# Reading a binder interface: a minibinder against GrpE

The surface covered by our binder is largely helical, a run of leucines and other nonpolar side chains bordered by charged ones. It belongs to GrpE, a nucleotide exchange factor, here from Pseudonocardiaceae. The binder is a 90-residue miniprotein that starts with its first and third helices against this surface.

Target sequence: MTDEYSRLARGMLERLELRDELEELLQSLIPVLDSFDRIDAHARGGWSPDNPAALLTTVGRLGSQLRGALGEAGLVVFGEPGDTVDLSRYEVVGVARDSDAAKDTVVEVVRRGYQRDGRVFRPAEVIVAGQEEEPRP

Starting binder sequence: NDEEEDIEVERQAIRAIKAFVHYLQANWPGIKPELIPTVIQLWQLVVQILRTFFKLRRAKSKKKKKKLRKKMRKLLKDFRKLFEKFKAEN

Predicted starting complex, target first:
């Protein structure tokens, strides 16, 4: 009876520890997803002389598969060109001087944002349109 | 028991993936280009491990949990073997 209670309490403590370790892992995988996004953006050059197109396709598919697996955990990607900036989920890291878009519209996504269970793990880092960015002599 | 076995394989999965990510972060500039296919294979195993991890957390029957734990242990064995080979060759 005391032994059963002690075992249940230990199991509960271990579950709390795993929850924290899982969140740390998920946060550590976000930069990896960024690296896959960066490789996809450079897919137009080929990196290997032997079979560059096939390898880049495989890497792109792999990044999508990893994002899909994390999505099963509830890790949701956000941040697209055309979004209206929402300071609760976006971080403005630049202003585009030559854009026709309305002020504070996302024109480029530097890093995708990630959220889980309604909590922002990392805001999207974006460049937005500015109306006053064209210089005047 | 089943709960203790679930916790153990889940902990091993989290820690195995963390060790791999840490190694890559520390060593990426020096990874030999001929080992890039092996890095891809390791990431493919990570995807399978993660999917099995969340299936195990969602599973309700003892029979399904036992099957998923067996699959996880095989994936972890394959992952560790390939990761050690990768580290030795890099």
């Amino acid at each position: 009876m005391t032994d059963e209670y002690s075992r249940l309490a230990r199991g509960m403590l271990e579950r709390l520890e795993l929850r924290d370790e899982l969140e740390e892992l998920l946060q550590s995988l976000i930069p990896v997803l960024d690296s896959f996004d960066r490789i996809d953006a450079h897919a137009r050059g080929g990196w290997s002389p032997d079979n560059p197109a096939a390898l880049l396709t495989t890497v792109g598919r792999l990044g999508s598969q990893l994002r899909g697996a994390l999505g099963e955990a509830g890790l949701v990607v956000f941040g697209e060109p055309g979004d209206t900036v929402d300071l609760s989920r976006y971080e403005v890291v630049g202003v585009a001087r030559d854009s026709d878009a309305a002020k504070d519209t996302v024109v480029e996504v530097v890093r995708r944002g990630y959220q889980r269970d309604g909590r922002v793990f990392r805001p999207a880092e974006v460049i937005v349109a500015g109306q006053e960015e064209e210089p005047r002599p | 028991n089943d709960e203790e076995e679930d916790i153990e394989v889940e902990r091993q999965a989290i820690r195995a993936i963390k060790a791999f990510v840490h190694y890559l972060q520390a060593n990426w500039p020096g990874i030999k280009p001929e080992l890039i296919p092996t890095v891809i294979q390791l990431w493919q195993l990570v995807v399978q491990i993660l999917r099995t991890f969340f299936k195990l957390r969602r599973a309700k029957s003892k029979k399904k949990k036992k099957k998923l734990r067996k699959k996880m242990r095989k994936l972890l064995k394959d992952f560790r073997k390939l990761f050690e080979k990768f580290k030795a060759e890099n």

Every structure and outcome here reflects a computational prediction, not a laboratory measurement. Each mutant is made from, and compared with, the best design so far, which we call the reference.

## 1. Binder positions 10 and 52

Should leucine in place of Glu10 and valine in place of Thr52 be adopted, the target is predicted to be held about equally tightly. Leu10 keeps the contact with target Leu18 but gives up the salt bridge to target Arg15. Position 52 has no steady contact either way. Elsewhere, binder Arg11 gains a salt bridge to target Glu17 while binder Arg51 loses one to target Glu72, so the changes may offset each other. The starting design remains the reference.

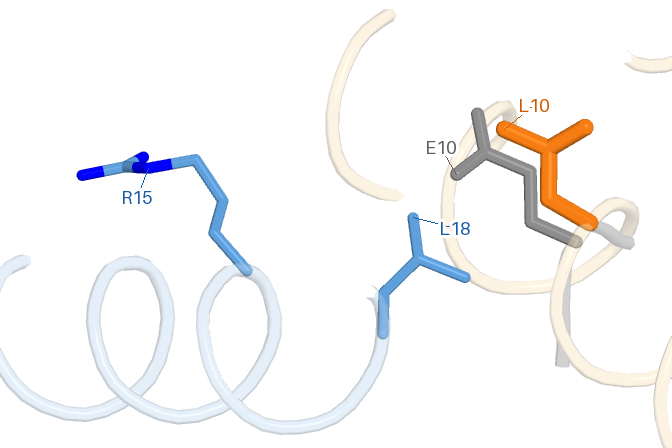
Leucine in place of Glu10 near target Arg15 and Leu18, with the old side chain gray, the new one orange and target residues blue. Each close-up shows one of several predicted models, with close polar atoms joined by dashes; the text counts only contacts that most of the models share.

## 2. Binder positions 7 and 57

Computed for arginine in place of Ile7 and leucine in place of Arg57: essentially unaltered binding. Ile7 rests on target Glu14 and Arg15. Arginine also reaches target Gly11 and Leu18 and forms a salt bridge with Glu14, while Leu57 removes a positive charge near target Arg15. Both changes look sensible, but exposed charge interactions are often worth little in water. Neither is kept.

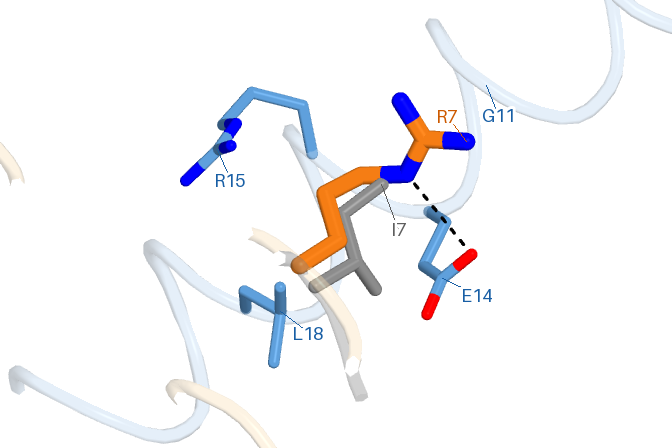
Arginine in place of Ile7, with target Gly11, Glu14, Arg15 and Leu18.

## 3. Binder positions 47 and 53

With phenylalanine in place of Val47 and valine in place of Phe53, predicted affinity decreases. Val47 sits against target Gln65 and Leu66; the ring trades Leu66 for Ala69, and nearby binder Trp43 loses target Leu62. Val53 no longer reaches target Leu22. Crowding at one site, a gap at the other, or both could be responsible. We discard the pair.

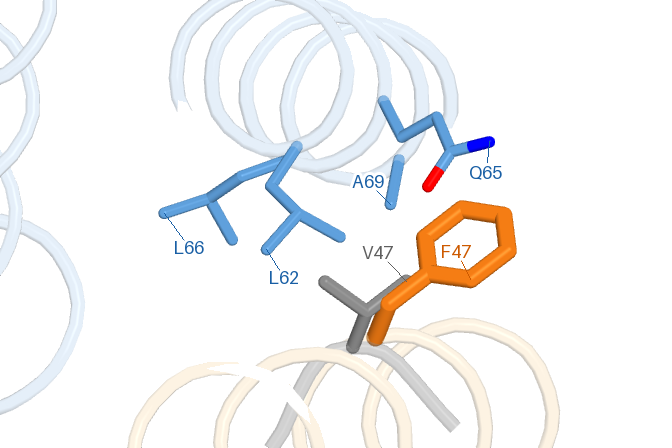
Phenylalanine in place of Val47, with target Leu62, Gln65, Leu66 and Ala69.

## 4. Binder position 4

Consider serine in place of Glu4. Relative to the reference, predicted affinity is neither raised nor lowered. Glu4, near the start of the first helix, only grazes target Arg7, and serine makes no steady contact. There seems to be little to lose here, and the reference stands.

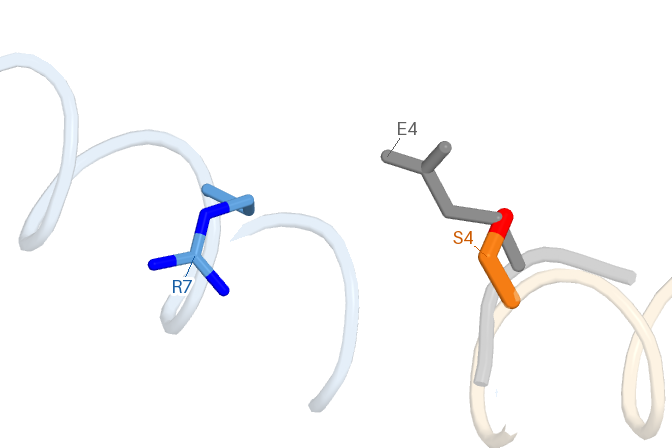
Serine in place of Glu4, with target Arg7.

## 5. Binder positions 6 and 50

The model suggests that tyrosine in place of Asp6 and glutamate in place of Leu50 leave affinity far lower than before. The mutant cannot be placed reliably on the target, so we have only the old contacts to read. Asp6 just brushes target Arg15, whereas Leu50 lies against target Leu70 in a nonpolar region. Burying a carboxylate is costly, which makes Glu50 the likelier cause, although it is not tested alone. Both are rejected.

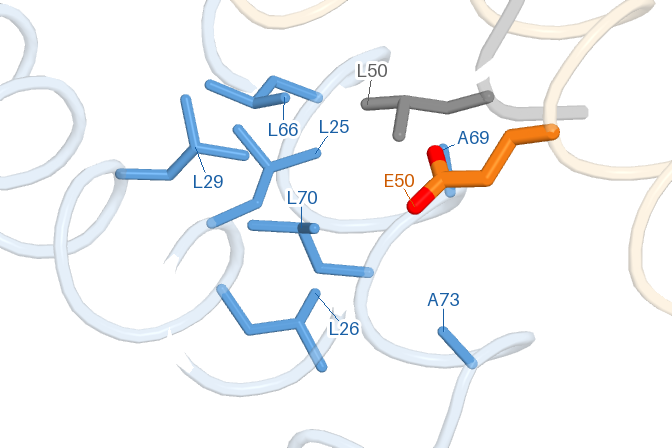
Glutamate in place of Leu50, with target residues including Leu25, Leu29, Leu66 and Leu70.

## 6. Binder position 7

Should phenylalanine in place of Ile7 be adopted, the target is expected to be held about as tightly as before. The ring keeps target Glu14 and Arg15 and adds Leu18, but binder Glu10 loses its salt bridge to Arg15. Position 7 appears tolerant, accepting aliphatic, aromatic and long charged side chains. Ile7 stays.

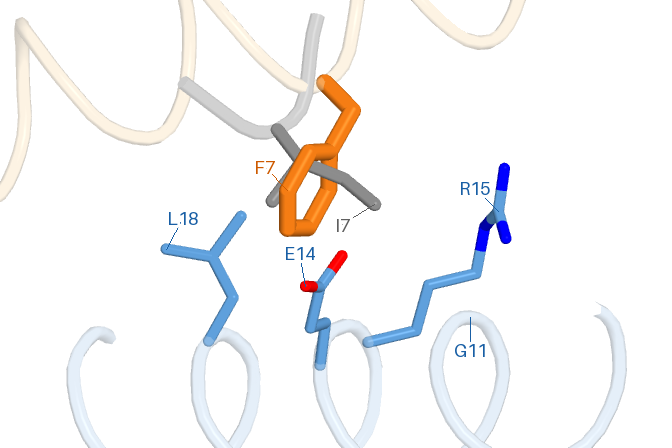
Phenylalanine in place of Ile7, with target Gly11, Glu14, Arg15 and Leu18.

## 7. Binder position 31

Computed for proline in place of Ile31: tighter binding to the target. Neither residue makes a steady target contact, so contacts do not explain the gain. Proline restricts the backbone and often suits the beginning of a helix, and it may help set the position of the binder's second helix. This mutant becomes the reference.

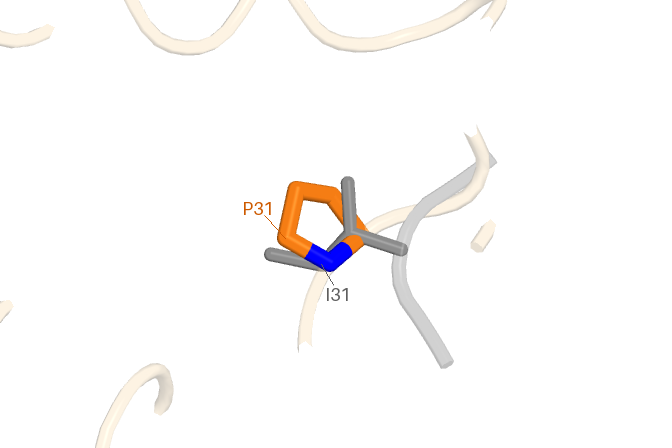
Proline in place of Ile31, with no target residue close enough to be drawn.

## 8. Binder positions 50 and 53

With threonine in place of Leu50 and isoleucine in place of Phe53, predicted affinity falls. In the new reference, Leu50 lightly touches target Leu29, Leu66, Ala69 and Leu70; the smaller, more polar threonine settles against Ala69 alone. Ile53 loses target Leu22, as Val53 did. The repetition suggests that position 53 needs the reach of a ring, but neither mutant isolates that substitution. The pair is dropped.

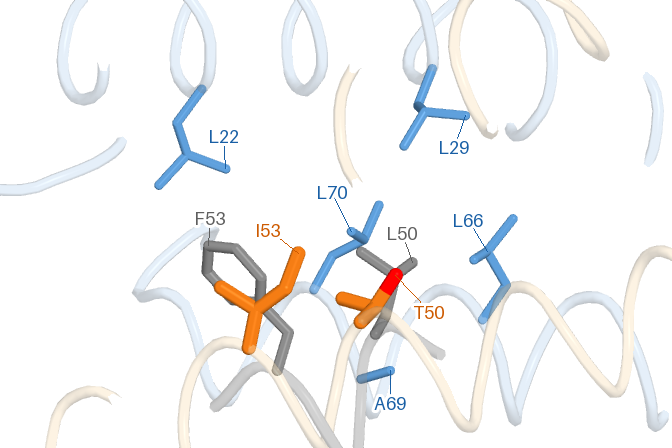
Threonine in place of Leu50 and isoleucine in place of Phe53, with target Leu22, Leu29, Leu66, Ala69 and Leu70.

## 9. Binder position 17

Consider valine in place of Ile17. Computed affinity is about level with the reference. Both side chains pack against target Leu25 from the first helix, so isoleucine's extra carbon appears dispensable. With no gain, we retain Ile17.

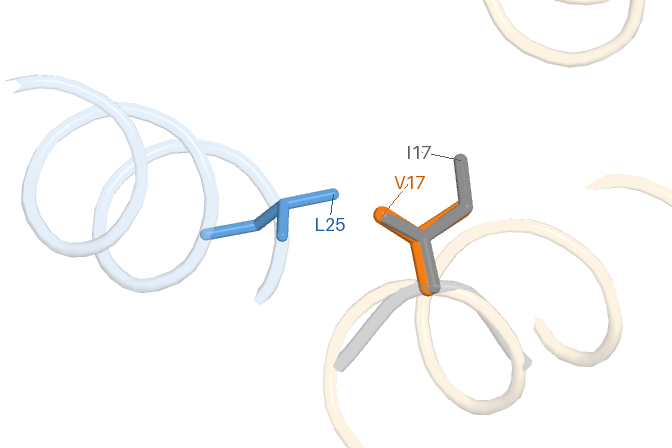
Valine in place of Ile17, with target Leu25.

## 10. Binder position 54

The model suggests that lysine in place of Phe54 leaves affinity lower than before. Phenylalanine lies against target Leu22, Glu72 and Ala73. Lysine keeps only Glu72, adding a hydrogen bond to its backbone. That bond apparently cannot repay the loss of nonpolar packing, even with an acidic residue next to the new positive charge. Phe54 stays.

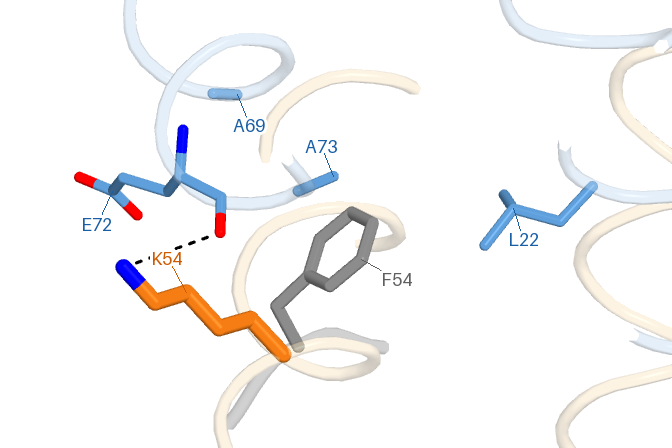
Lysine in place of Phe54, with target Leu22, Ala69, Glu72 and Ala73.

## 11. Binder positions 40 and 50

Should methionine in place of Ile40 and phenylalanine in place of Leu50 be adopted, predicted binding will stay about the same. Both firm up slight contacts: Met40 packs against target Val59 and Leu62, and Phe50 against target Leu25, Leu29, Leu66 and Leu70. Position 50 thus seems to have room for a larger nonpolar group, though the contacts do not tell us why fuller packing brings no gain. Neither is carried forward.

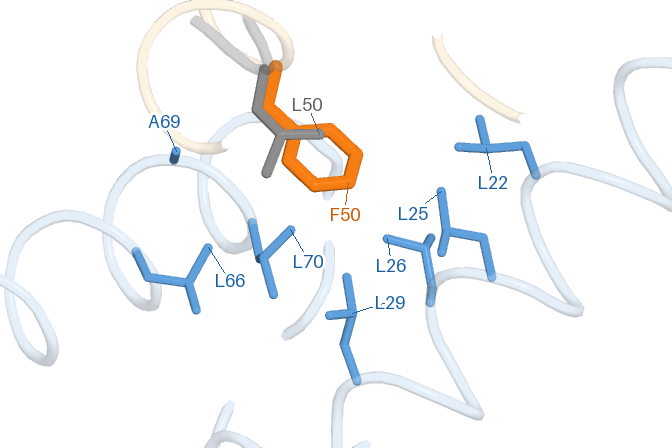
Phenylalanine in place of Leu50, with target residues including Leu25, Leu29, Leu66 and Leu70.

## 12. Binder positions 36 and 57

Computed for leucine in place of Ile36 and alanine in place of Arg57: little change in binding. Ile36, in a loop, rests on target Trp47, whereas leucine merely skims target Leu55. Alanine gives up the arginine's faint contacts with target Leu18 and Leu22. These contacts look peripheral, and we keep the reference.

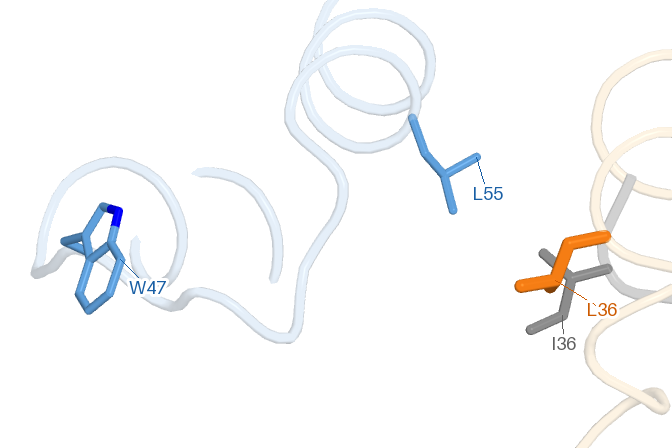
Leucine in place of Ile36, with target Trp47 and Leu55.

## 13. Binder position 90

With glutamine in place of Asn90, predicted affinity is maintained. This exchanges one amide for another at the binder's C-terminus, where neither has a steady target contact. Asn90 is retained.

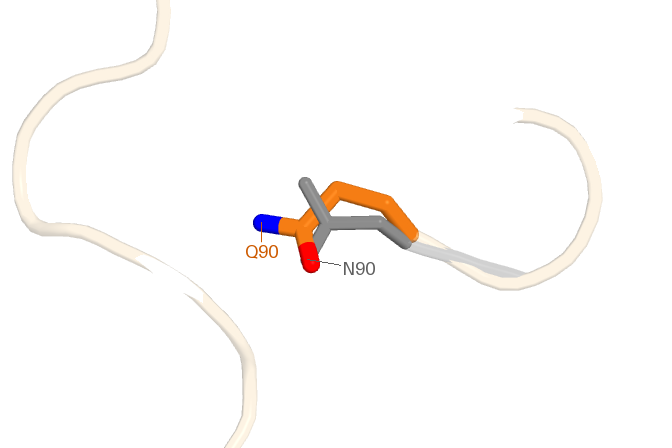
Glutamine in place of Asn90, with no target residue near enough to draw.

## 14. Binder position 28

Consider phenylalanine in place of Trp28. Predicted affinity is much the same as that of the reference. Neither ring engages the target steadily from this loop, and the substitution preserves aromatic character. It is not adopted.

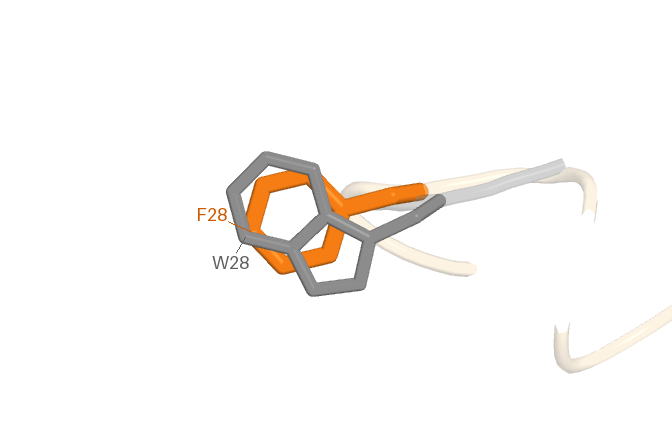
Phenylalanine in place of Trp28, with no target residue within drawing range.

## 15. Binder positions 10 and 34

The model suggests that glutamine in place of Glu10 and phenylalanine in place of Glu34 leave affinity far higher than before. Gln10 touches target Leu18, as the glutamate does. Glu34 has no steady contact, but Phe34 packs against target Val32, Ser35, Phe36 and Ile39, bringing the second helix onto a mostly nonpolar patch. Elsewhere, binder Arg11 gains salt bridges to target Glu17 and Glu21.

The new aromatic packing is the most plausible source of the gain, but the substitutions arrive together and we cannot divide the credit. Both enter the new reference.

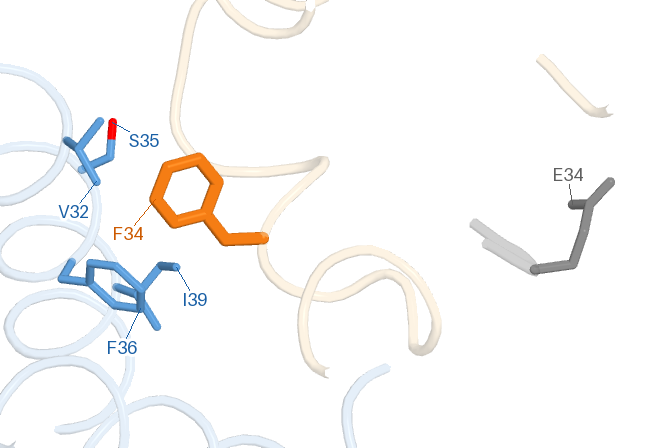
Phenylalanine in place of Glu34, with the old binder laid onto the new pose beside target Val32, Ser35, Phe36 and Ile39.

## 16. Binder positions 35 and 54

Should isoleucine in place of Leu35 and leucine in place of Phe54 be adopted, the target is predicted to be held about equally tightly. Ile35 keeps target Leu55 but loses Val59. Leu54 loses target Leu22 yet packs against Glu72 and Ala73. Lysine here also loses Leu22, so the difference between them may lie in remaining nonpolar and covering Ala73. The reference is unchanged.

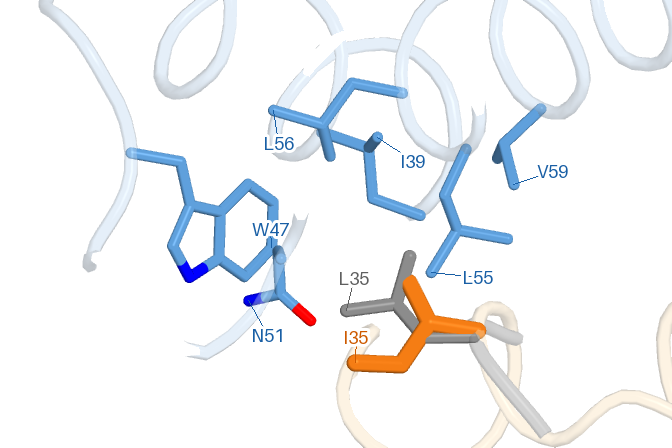
Isoleucine in place of Leu35, with target residues including Trp47, Leu55 and Val59.

## What this target wants from a binder

The best design is mutant 15, which carries Gln10, Pro31 and Phe34 and is predicted to bind far more tightly than the start.

Final binder sequence: NDEEEDIEVQRQAIRAIKAFVHYLQANWPGPKPFLIPTVIQLWQLVVQILRTFFKLRRAKSKKKKKKLRKKMRKLLKDFRKLFEKFKAEN

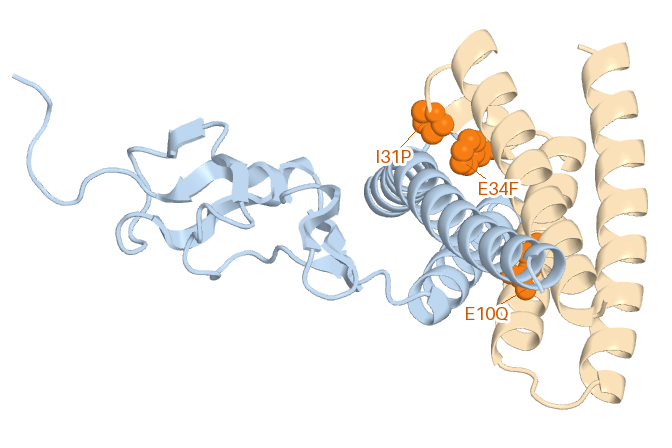
The final complex, with the target pale blue, the binder pale orange and the side chains that differ from the start as orange spheres.

The predictions favor broad nonpolar coverage. On the binder's third helix, Trp43 lies against target Leu29, Val32, Phe36, Leu62 and Leu66, although its importance is never tested by substitution. Val47 covers target Leu66, and Phe53 and Phe54 cover target Leu22. Binder positions 50 and 54 appear to need a sizable nonpolar side chain, either leucine or phenylalanine.

On the second helix, the predictions favor Pro31 and, in company with Gln10, Phe34 against the target patch from Val32 to Ile39. In the final complex Pro31 also touches the target, at Ser35, Arg38 and Ile39. On the first helix, Ile14 and Ile17 cover target Leu25, while binder Arg11, Arg15 and Lys18 pair with target Glu17, Glu21 and Glu24.

The predictions argue against lysine at binder position 54 and, less directly because the substitutions come in pairs, against polar residues at 50, smaller ones at 53 and a bulky ring at 47. Adjusting peripheral charges earns little. They favor keeping the nonpolar center intact and extending the binder onto nonpolar target surface that is still uncovered.